# Designing a minibinder against tRNA (adenine(37)-N6)-methyltransferase

The most distinctive residue at this site is a target tyrosine, set in a helix next to an arginine and surrounded by binder side chains. The target is tRNA (adenine(37)-N6)-methyltransferase from Pseudomonadota, and the binder is a helical, 94-residue minibinder. All structures and binding outcomes here come from computation, not from measurement.

Target sequence: MLLQQITLPIIGIVNSPLKQKFGTPRQPNLVDINATISMLPPYNVLSAFEGIAQFSHLWIIWQFHQNRINPNPSNFQPTVRPPRLGGNQKIGVFASRSMYRPANIGLSVVKFSHIENSEAGLRLHIIGADMVDGTPVIDIKPYLPYSDSIDDAIAGYASQKPVIKSVHWHPDLLQDLSHIAVKSQLKQTDWQTIEQLIAQDPRPAYRQQALNTPFVMRYQNVDVHFSQIADSVLQIQAIELLN

Starting binder: SEEVFRRHRKLKERSEDVKRRNAEFGKLLNQADELFEKMEKEGFSVELGQKLDDVKEEIEKLAQRKQKEGDPLAEAALSNLDEIVMLDIEFFGP

This is the structural model for those sequences.
Amino acid sequence: MLLQQITLPIIGIVNSPLKQKFGTPRQPNLVDINATISMLPPYNVLSAFEGIAQFSHLWIIWQFHQNRINPNPSNFQPTVRPPRLGGNQKIGVFASRSMYRPANIGLSVVKFSHIENSEAGLRLHIIGADMVDGTPVIDIKPYLPYSDSIDDAIAGYASQKPVIKSVHWHPDLLQDLSHIAVKSQLKQTDWQTIEQLIAQDPRPAYRQQALNTPFVMRYQNVDVHFSQIADSVLQIQAIELLN
Amino acid sequence: SEEVFRRHRKLKERSEDVKRRNAEFGKLLNQADELFEKMEKEGFSVELGQKLDDVKEEIEKLAQRKQKEGDPLAEAALSNLDEIVMLDIEFFGP
């Protein structure tokens, strides 16, 4: 038996308001989420990032760390059932971005905002990440449009962008938002992010027409209560501060 | 974590009601419970995750049939499926 595996470093840890996988976008750049990568020693040196501010976008290579166990290669499963194909149809694992894959890594292009270097450490500020809080980062590379952007690419079964739902805020909640903002320390950009997250509709496919059925999405230190009130219309009904 | 284990125990309590009312749904809910118990003891594997996906799909199909028949059991089964999906997400991710 030939063992062909490599060991990769963890160079940073993601800090994100996405505390749970439920509600987390399935792809990057669907929601303008503000997050950071805290760089770990010995990679937390400014010289490693010299020139990075010239780039607007970065490739992030990261770990599906909440897959709780390493796979046994002899248990390789060559097909998956992506939810977007209705669940009856299998497709090859390498024709998907499923986490059920031999290497437990994800690839995401995100917007780079800036470097913060403070007593709290060296942090990269990014926008549009599809990673939960605590995600280990393996590597960072600049996005190069001349080679990475393929305008005429064909994406088969994955060609359609997710449908965006209309999002309303319950009027009673709007009256209380200033009090909730003080207690939670959430800002206007957080409310905008929450709205974008709900617009992506994190509900399972079988609930997409379930009127007045309550769901809860966690964001930072709050639970966002929402339900569908009409066709393609979701309403945020309450923001509940956690502890 | 403790929250995931607590939610799994709560799911088992709710599923006992469904099991009494419909043997086919009960069989599928038992399979999901067994898969989660294996994951708690042995940890995740891609094989267990895919078996769980198969169970979720079958529960959804049965719920859809019951909904077309006007059987009120459809909503009870969908509520149990909601919890299975949430446990799966928090254990394994999408």

That tyrosine is Tyr206, and the binder's helix 4 runs past it, from target Arg207 to the loop carrying Gln20, Lys21 and Phe22. Helix 3 faces target Gln77, Arg81 and Tyr100. Each mutant is made from the running best, initially the starting binder, and compared with it. Substitutions always refer to the binder.

## Around target Tyr206 and Arg207

With E75Y, predicted affinity decreases sharply. Binder Glu75 forms a salt bridge with target Arg207, which a neutral tyrosine cannot preserve. Losing the charge is a plausible cause, though the mutant cannot be placed reliably on the target. Glu75 stays.

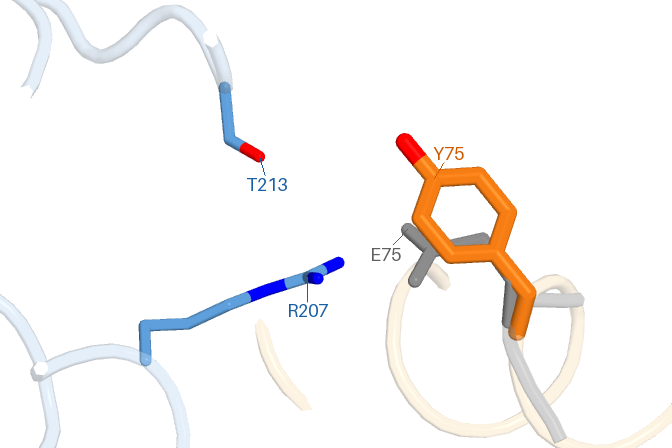
E75Y is overlaid on the earlier design's pose near target Arg207 and Thr213, with the old side chain gray, the new one orange and target residues blue. The close-ups each come from a single predicted structure, whose polar contacts are dashed; the text counts only contacts that most of the models share.

The D82Q mutant is predicted to bind far worse. Binder Asp82 hydrogen-bonds to target Tyr206 through both backbone and side chain, and pairs with Arg207. Glutamine is longer and uncharged, so it probably fits this network poorly, but its own contacts are uncertain. Asp82 is kept.

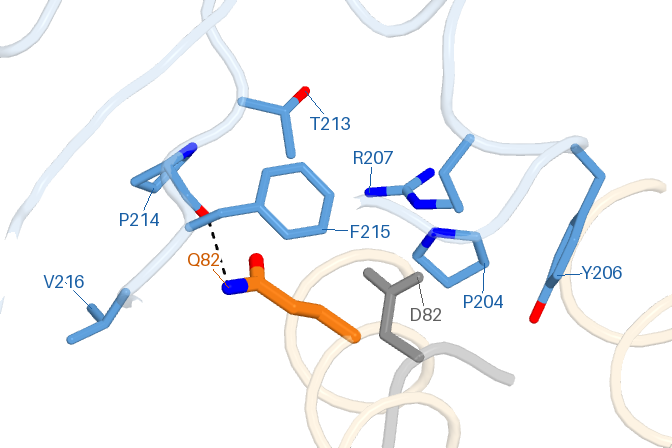
D82Q is shown with target residues including Tyr206, Arg207 and Phe215.

L81F is expected to give a much weaker binder. Binder Leu81 rests against target Tyr206 and makes a backbone hydrogen bond to it. No dependable pose emerges for phenylalanine, whose rigid ring may crowd the tyrosine despite being suitably hydrophobic. The leucine remains.

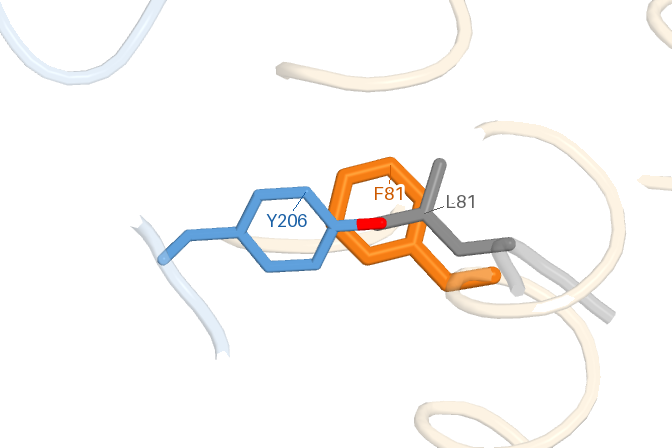
L81F is shown beside target Tyr206.

## Helix 2 and the positions facing target Arg81 and Arg207

M39L leaves predicted affinity about the same. Neither side chain at this helix 2 position keeps contact with the target. Elsewhere, binder Phe92 picks up target Tyr100 as binder Val46 releases it, among other shifts with no evident net benefit. The substitution is not carried forward.

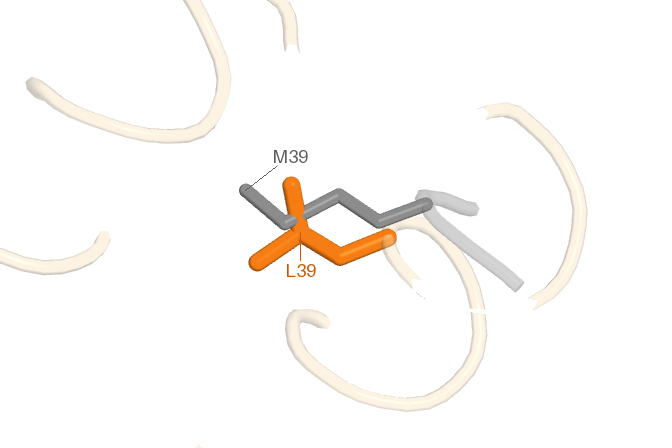
M39L is shown with no target residue close enough to draw.

Combining D54E and S79Y greatly decreases predicted affinity. Binder Asp54 forms a salt bridge with target Arg81, while binder Ser79 only grazes target Arg207. The longer acid could misalign its bridge, or the ring could disturb Arg207. With no trustworthy pose and two simultaneous changes, the cause stays open, and both are dropped.

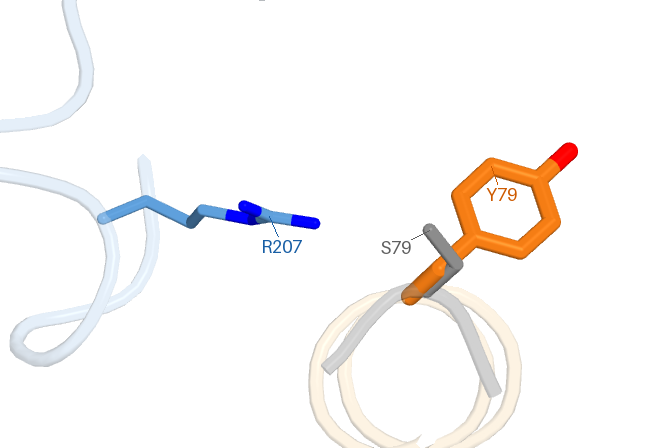
S79Y is overlaid on the earlier design's pose beside target Arg207.

S79W on its own is predicted to bind worse. A small serine at the fringe of target Arg207 becomes a bulky indole, and the binding geometry turns uncertain. One reading is that large rings here interfere with the arginine's salt bridges. The starting binder is still the running best.

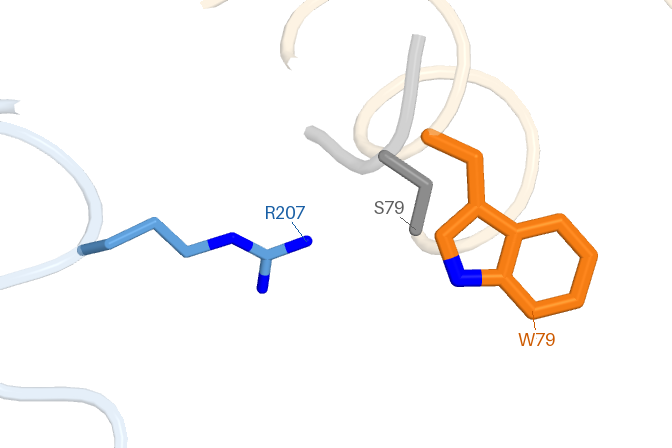
S79W is shown next to target Arg207.

## Along helix 4

D88H is expected to make a much stronger binder. Binder Asp88 hardly reaches target Tyr100, whereas histidine hydrogen-bonds to it. Binder Gln50 and Phe92 also settle against that tyrosine, while binder Phe44 leaves it. The imidazole probably offers better reach and avoids holding a negative charge beside an aromatic ring. This mutant becomes the running best.

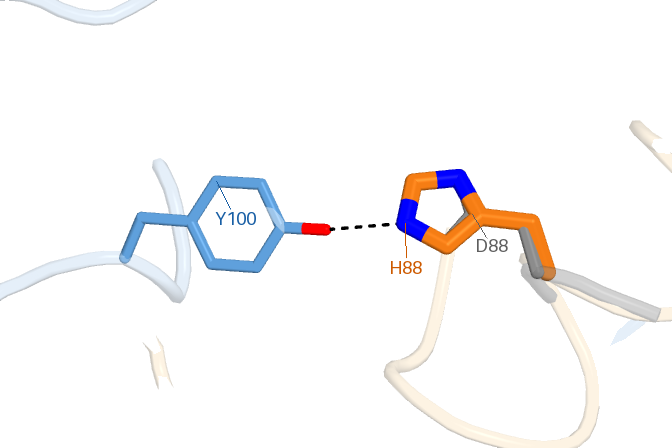
D88H is shown with target Tyr100.

Predicted affinity is essentially unchanged by S79N. Asparagine turns the serine's marginal contact with target Arg207 into a hydrogen bond, and binder Phe92 gains contact with target Met99. An arginine already paired with acids may have little to gain from a neutral partner. Ser79 is retained.

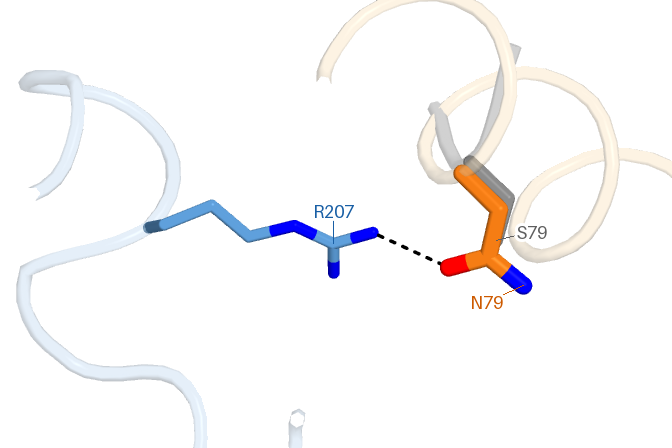
S79N is shown beside target Arg207.

## Helix 3 and the target loops

The mutant carrying Q50S and E90W is predicted to bind worse. Binder Ser50 keeps glutamine's contact with target Gln77 but loses Tyr100. In the running best, binder Glu90 lies against target Gln20 and Lys21 and hydrogen-bonds to the backbone of Lys21 and Phe22; tryptophan keeps only the Gln20 contact.

A carboxylate suits exposed backbone amides, so its loss is a reasonable suspect, although neither substitution is tested alone. The pair is dropped despite a new salt bridge from binder Asp54 to target Lys90.

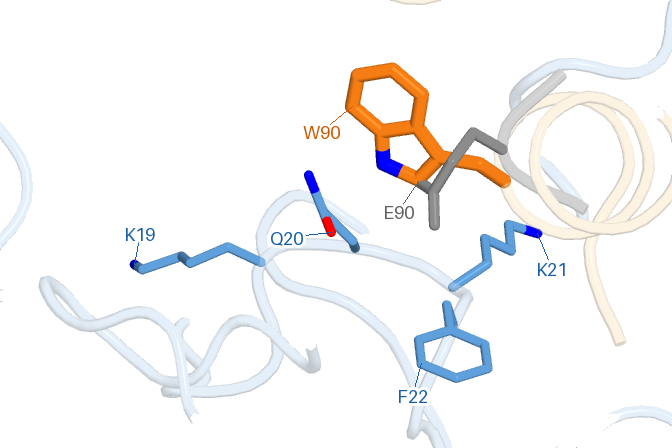
E90W is shown with target Lys19, Gln20, Lys21 and Phe22.

D53Q makes no appreciable difference to predicted affinity. Binder Asp53 leans on target Arg81, while glutamine leans on target Tyr100 instead. This looks like an even trade, and Asp53 stays.

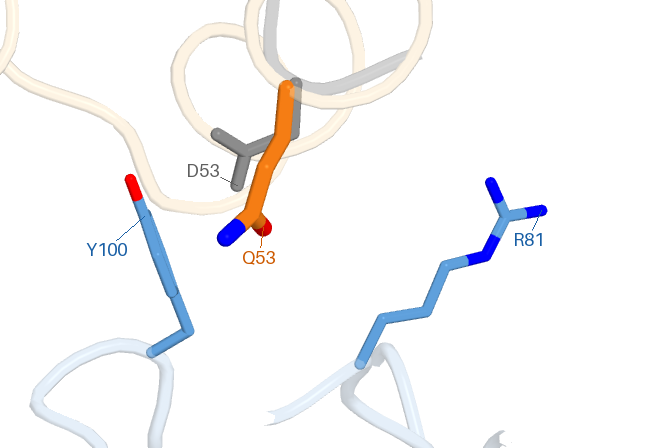
D53Q is shown with target Arg81 and Tyr100.

With Q50M, predicted affinity increases. Binder Gln50 touches target Gln77 and Tyr100, and methionine keeps only Gln77 in this model. Binder Phe44 and Pro94 now meet Tyr100, and the backbone of binder Gly93 bonds to target Lys21, while binder Ile89 and Phe92 lose target Phe22 and Tyr100, respectively. A flexible nonpolar side chain may be easier to bury than an amide, but the contacts give no clear explanation. Met50 joins His88 in the running best.

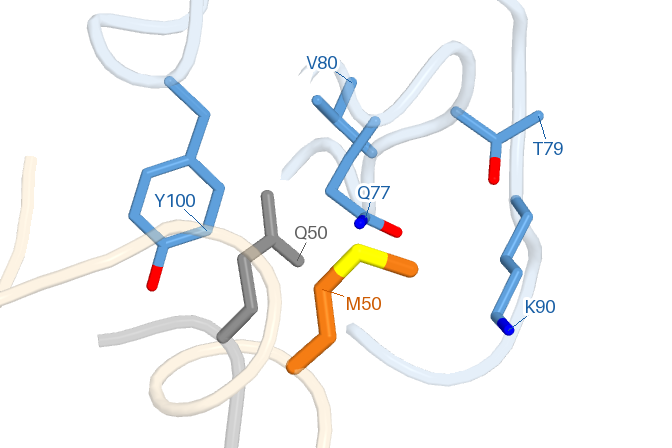
Q50M is shown among target Gln77, Thr79, Val80, Lys90 and Tyr100.

Together, E60L and F91L are predicted to improve binding. Binder Leu60 lies against target Tyr206 as the glutamate does, plausibly giving the ring a more compatible, nonpolar neighbour. Binder Leu91 just brushes target Lys21, where Phe91 has no lasting contact.

Backbone hydrogen bonds also appear from binder Phe44 to target Ile69 and from binder Gly49 to target Tyr100, while binder Glu57 loses its salt bridge with target Arg81. Neither substitution can be credited separately, and both enter the running best.

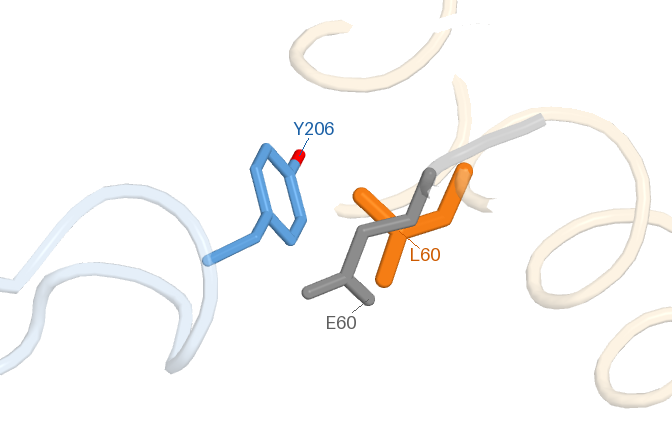
E60L is shown against target Tyr206.

## The rim of the interface

F44L is predicted to bind about as well as the running best. Both side chains in this binder loop touch target Asn67, but leucine loses the backbone hydrogen bond to Ile69. Neither that bond nor the aromatic ring appears essential. Phe44 is kept.

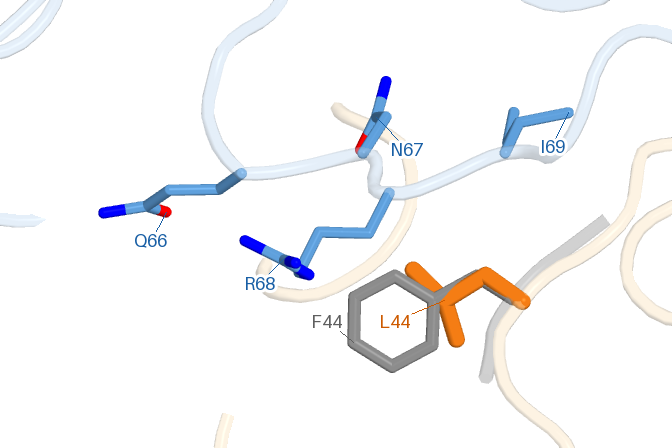
F44L is shown with target Gln66, Asn67, Arg68 and Ile69.

After P94T, predicted affinity holds steady. The binder's terminal proline rests on target Arg26, whereas threonine only skims Arg26 and Tyr100. Chain ends are often mobile, which may explain the indifference. Pro94 remains.

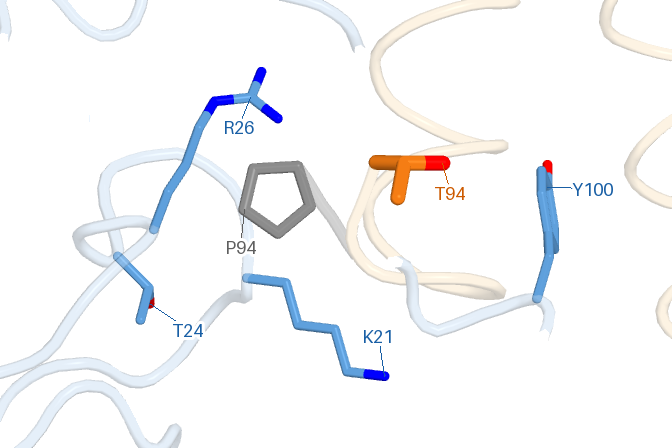
P94T is shown near target Lys21, Thr24, Arg26 and Tyr100.

E57T is expected to give a binder of similar strength. Binder Glu57, by now without its salt bridge, sits against target Gly87, and threonine makes only glancing contact with Gly87 and Arg81. The charge seems dispensable in this background, but the substitution is not adopted.

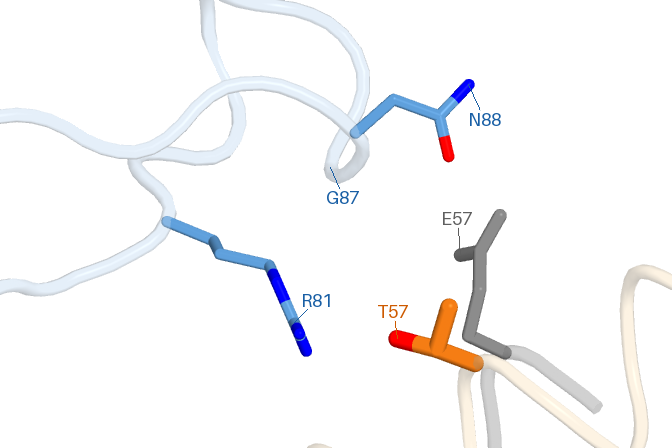
E57T is shown with target Arg81, Gly87 and Asn88.

E57L leaves predicted affinity roughly level. Leucine exchanges the contact with target Gly87 for one with Arg81, and binder Met50 reaches target Val80, as it does with threonine at 57. Acidic, polar and nonpolar side chains all seem acceptable here, and Glu57 stays.

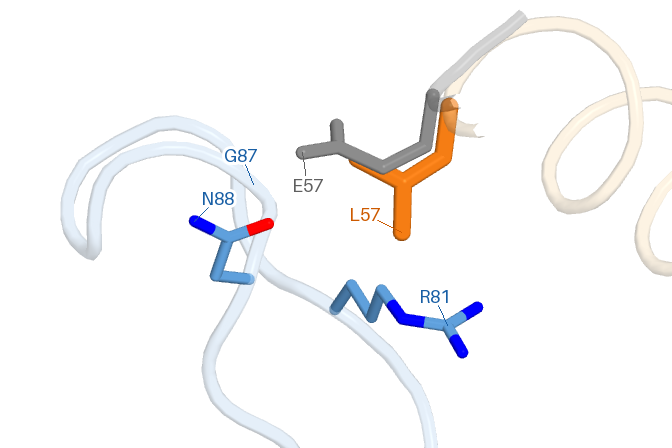
E57L is shown near target Arg81, Gly87 and Asn88.

## Target Phe22 and Phe215

The M86I mutant is predicted to bind better. Binder Met86 contacts target Phe22, Pro204 and Phe215, and isoleucine keeps the phenylalanines while giving up the proline. Binder Asp82 gains contact with Phe215, and binder Phe44 loses its backbone bond to target Ile69. A compact, less flexible side chain may fit this aromatic patch at a lower entropic cost. Ile86 is carried forward.

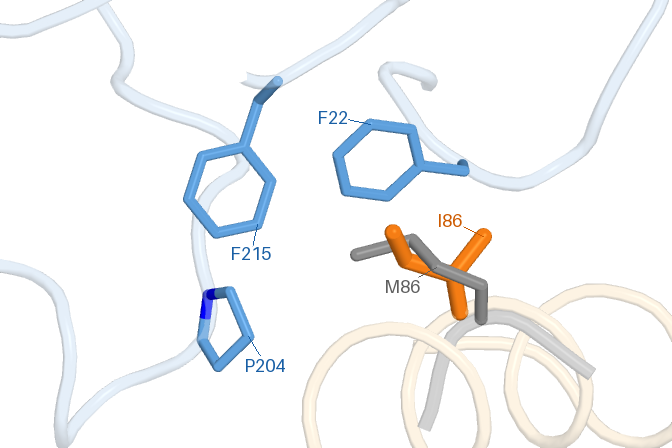
M86I is shown with target Phe22, Pro204 and Phe215.

## The whole interface

The best design overall carries Q50M, E60L, M86I, D88H and F91L. It is expected to be a far stronger binder than the start, and its interface is modelled with confidence.

Final binder: SEEVFRRHRKLKERSEDVKRRNAEFGKLLNQADELFEKMEKEGFSVELGMKLDDVKEEILKLAQRKQKEGDPLAEAALSNLDEIVILHIELFGP

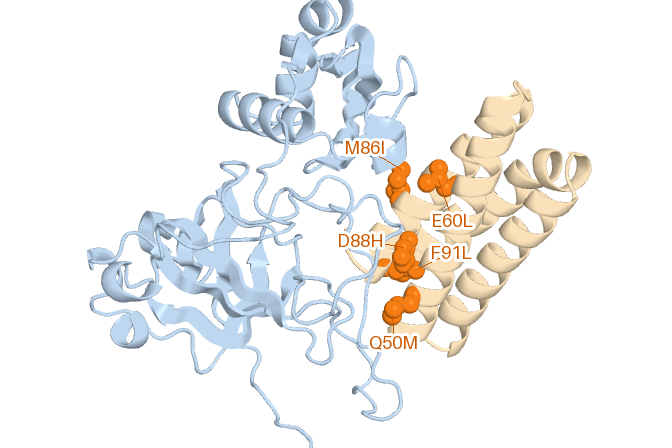
The final complex is shown with the target pale blue, the binder pale orange and the side chains that differ from the start as orange spheres.

The predictions favor an interface carried mainly by binder helix 4. Acids at binder positions 75 and 82 pair with target Arg207, while aliphatic side chains at 60, 78, 81 and 85 surround target Tyr206. Isoleucine at binder position 86 suits target Phe22 and Phe215, and binder Glu90 engages the backbone of target Lys21 and Phe22. Around target Tyr100, the preferred binder residues are a hydrogen-bonding histidine at 88 and methionine at 50, which touches the ring in the final model. Binder Asp54 supplies the salt bridge to target Arg81. The preferences at 54, 60 and 90 are less certain because they come from paired substitutions, and those at 78 and 85 rest on contacts alone.

Binder positions 39, 44, 53, 57 and 94 tolerate the substitutions tried, with no predicted gain. The predictions argue against replacing the acids at 75 and 82, and against putting bulky aromatic rings at 79 or 81, beside the target's Tyr206 and Arg207.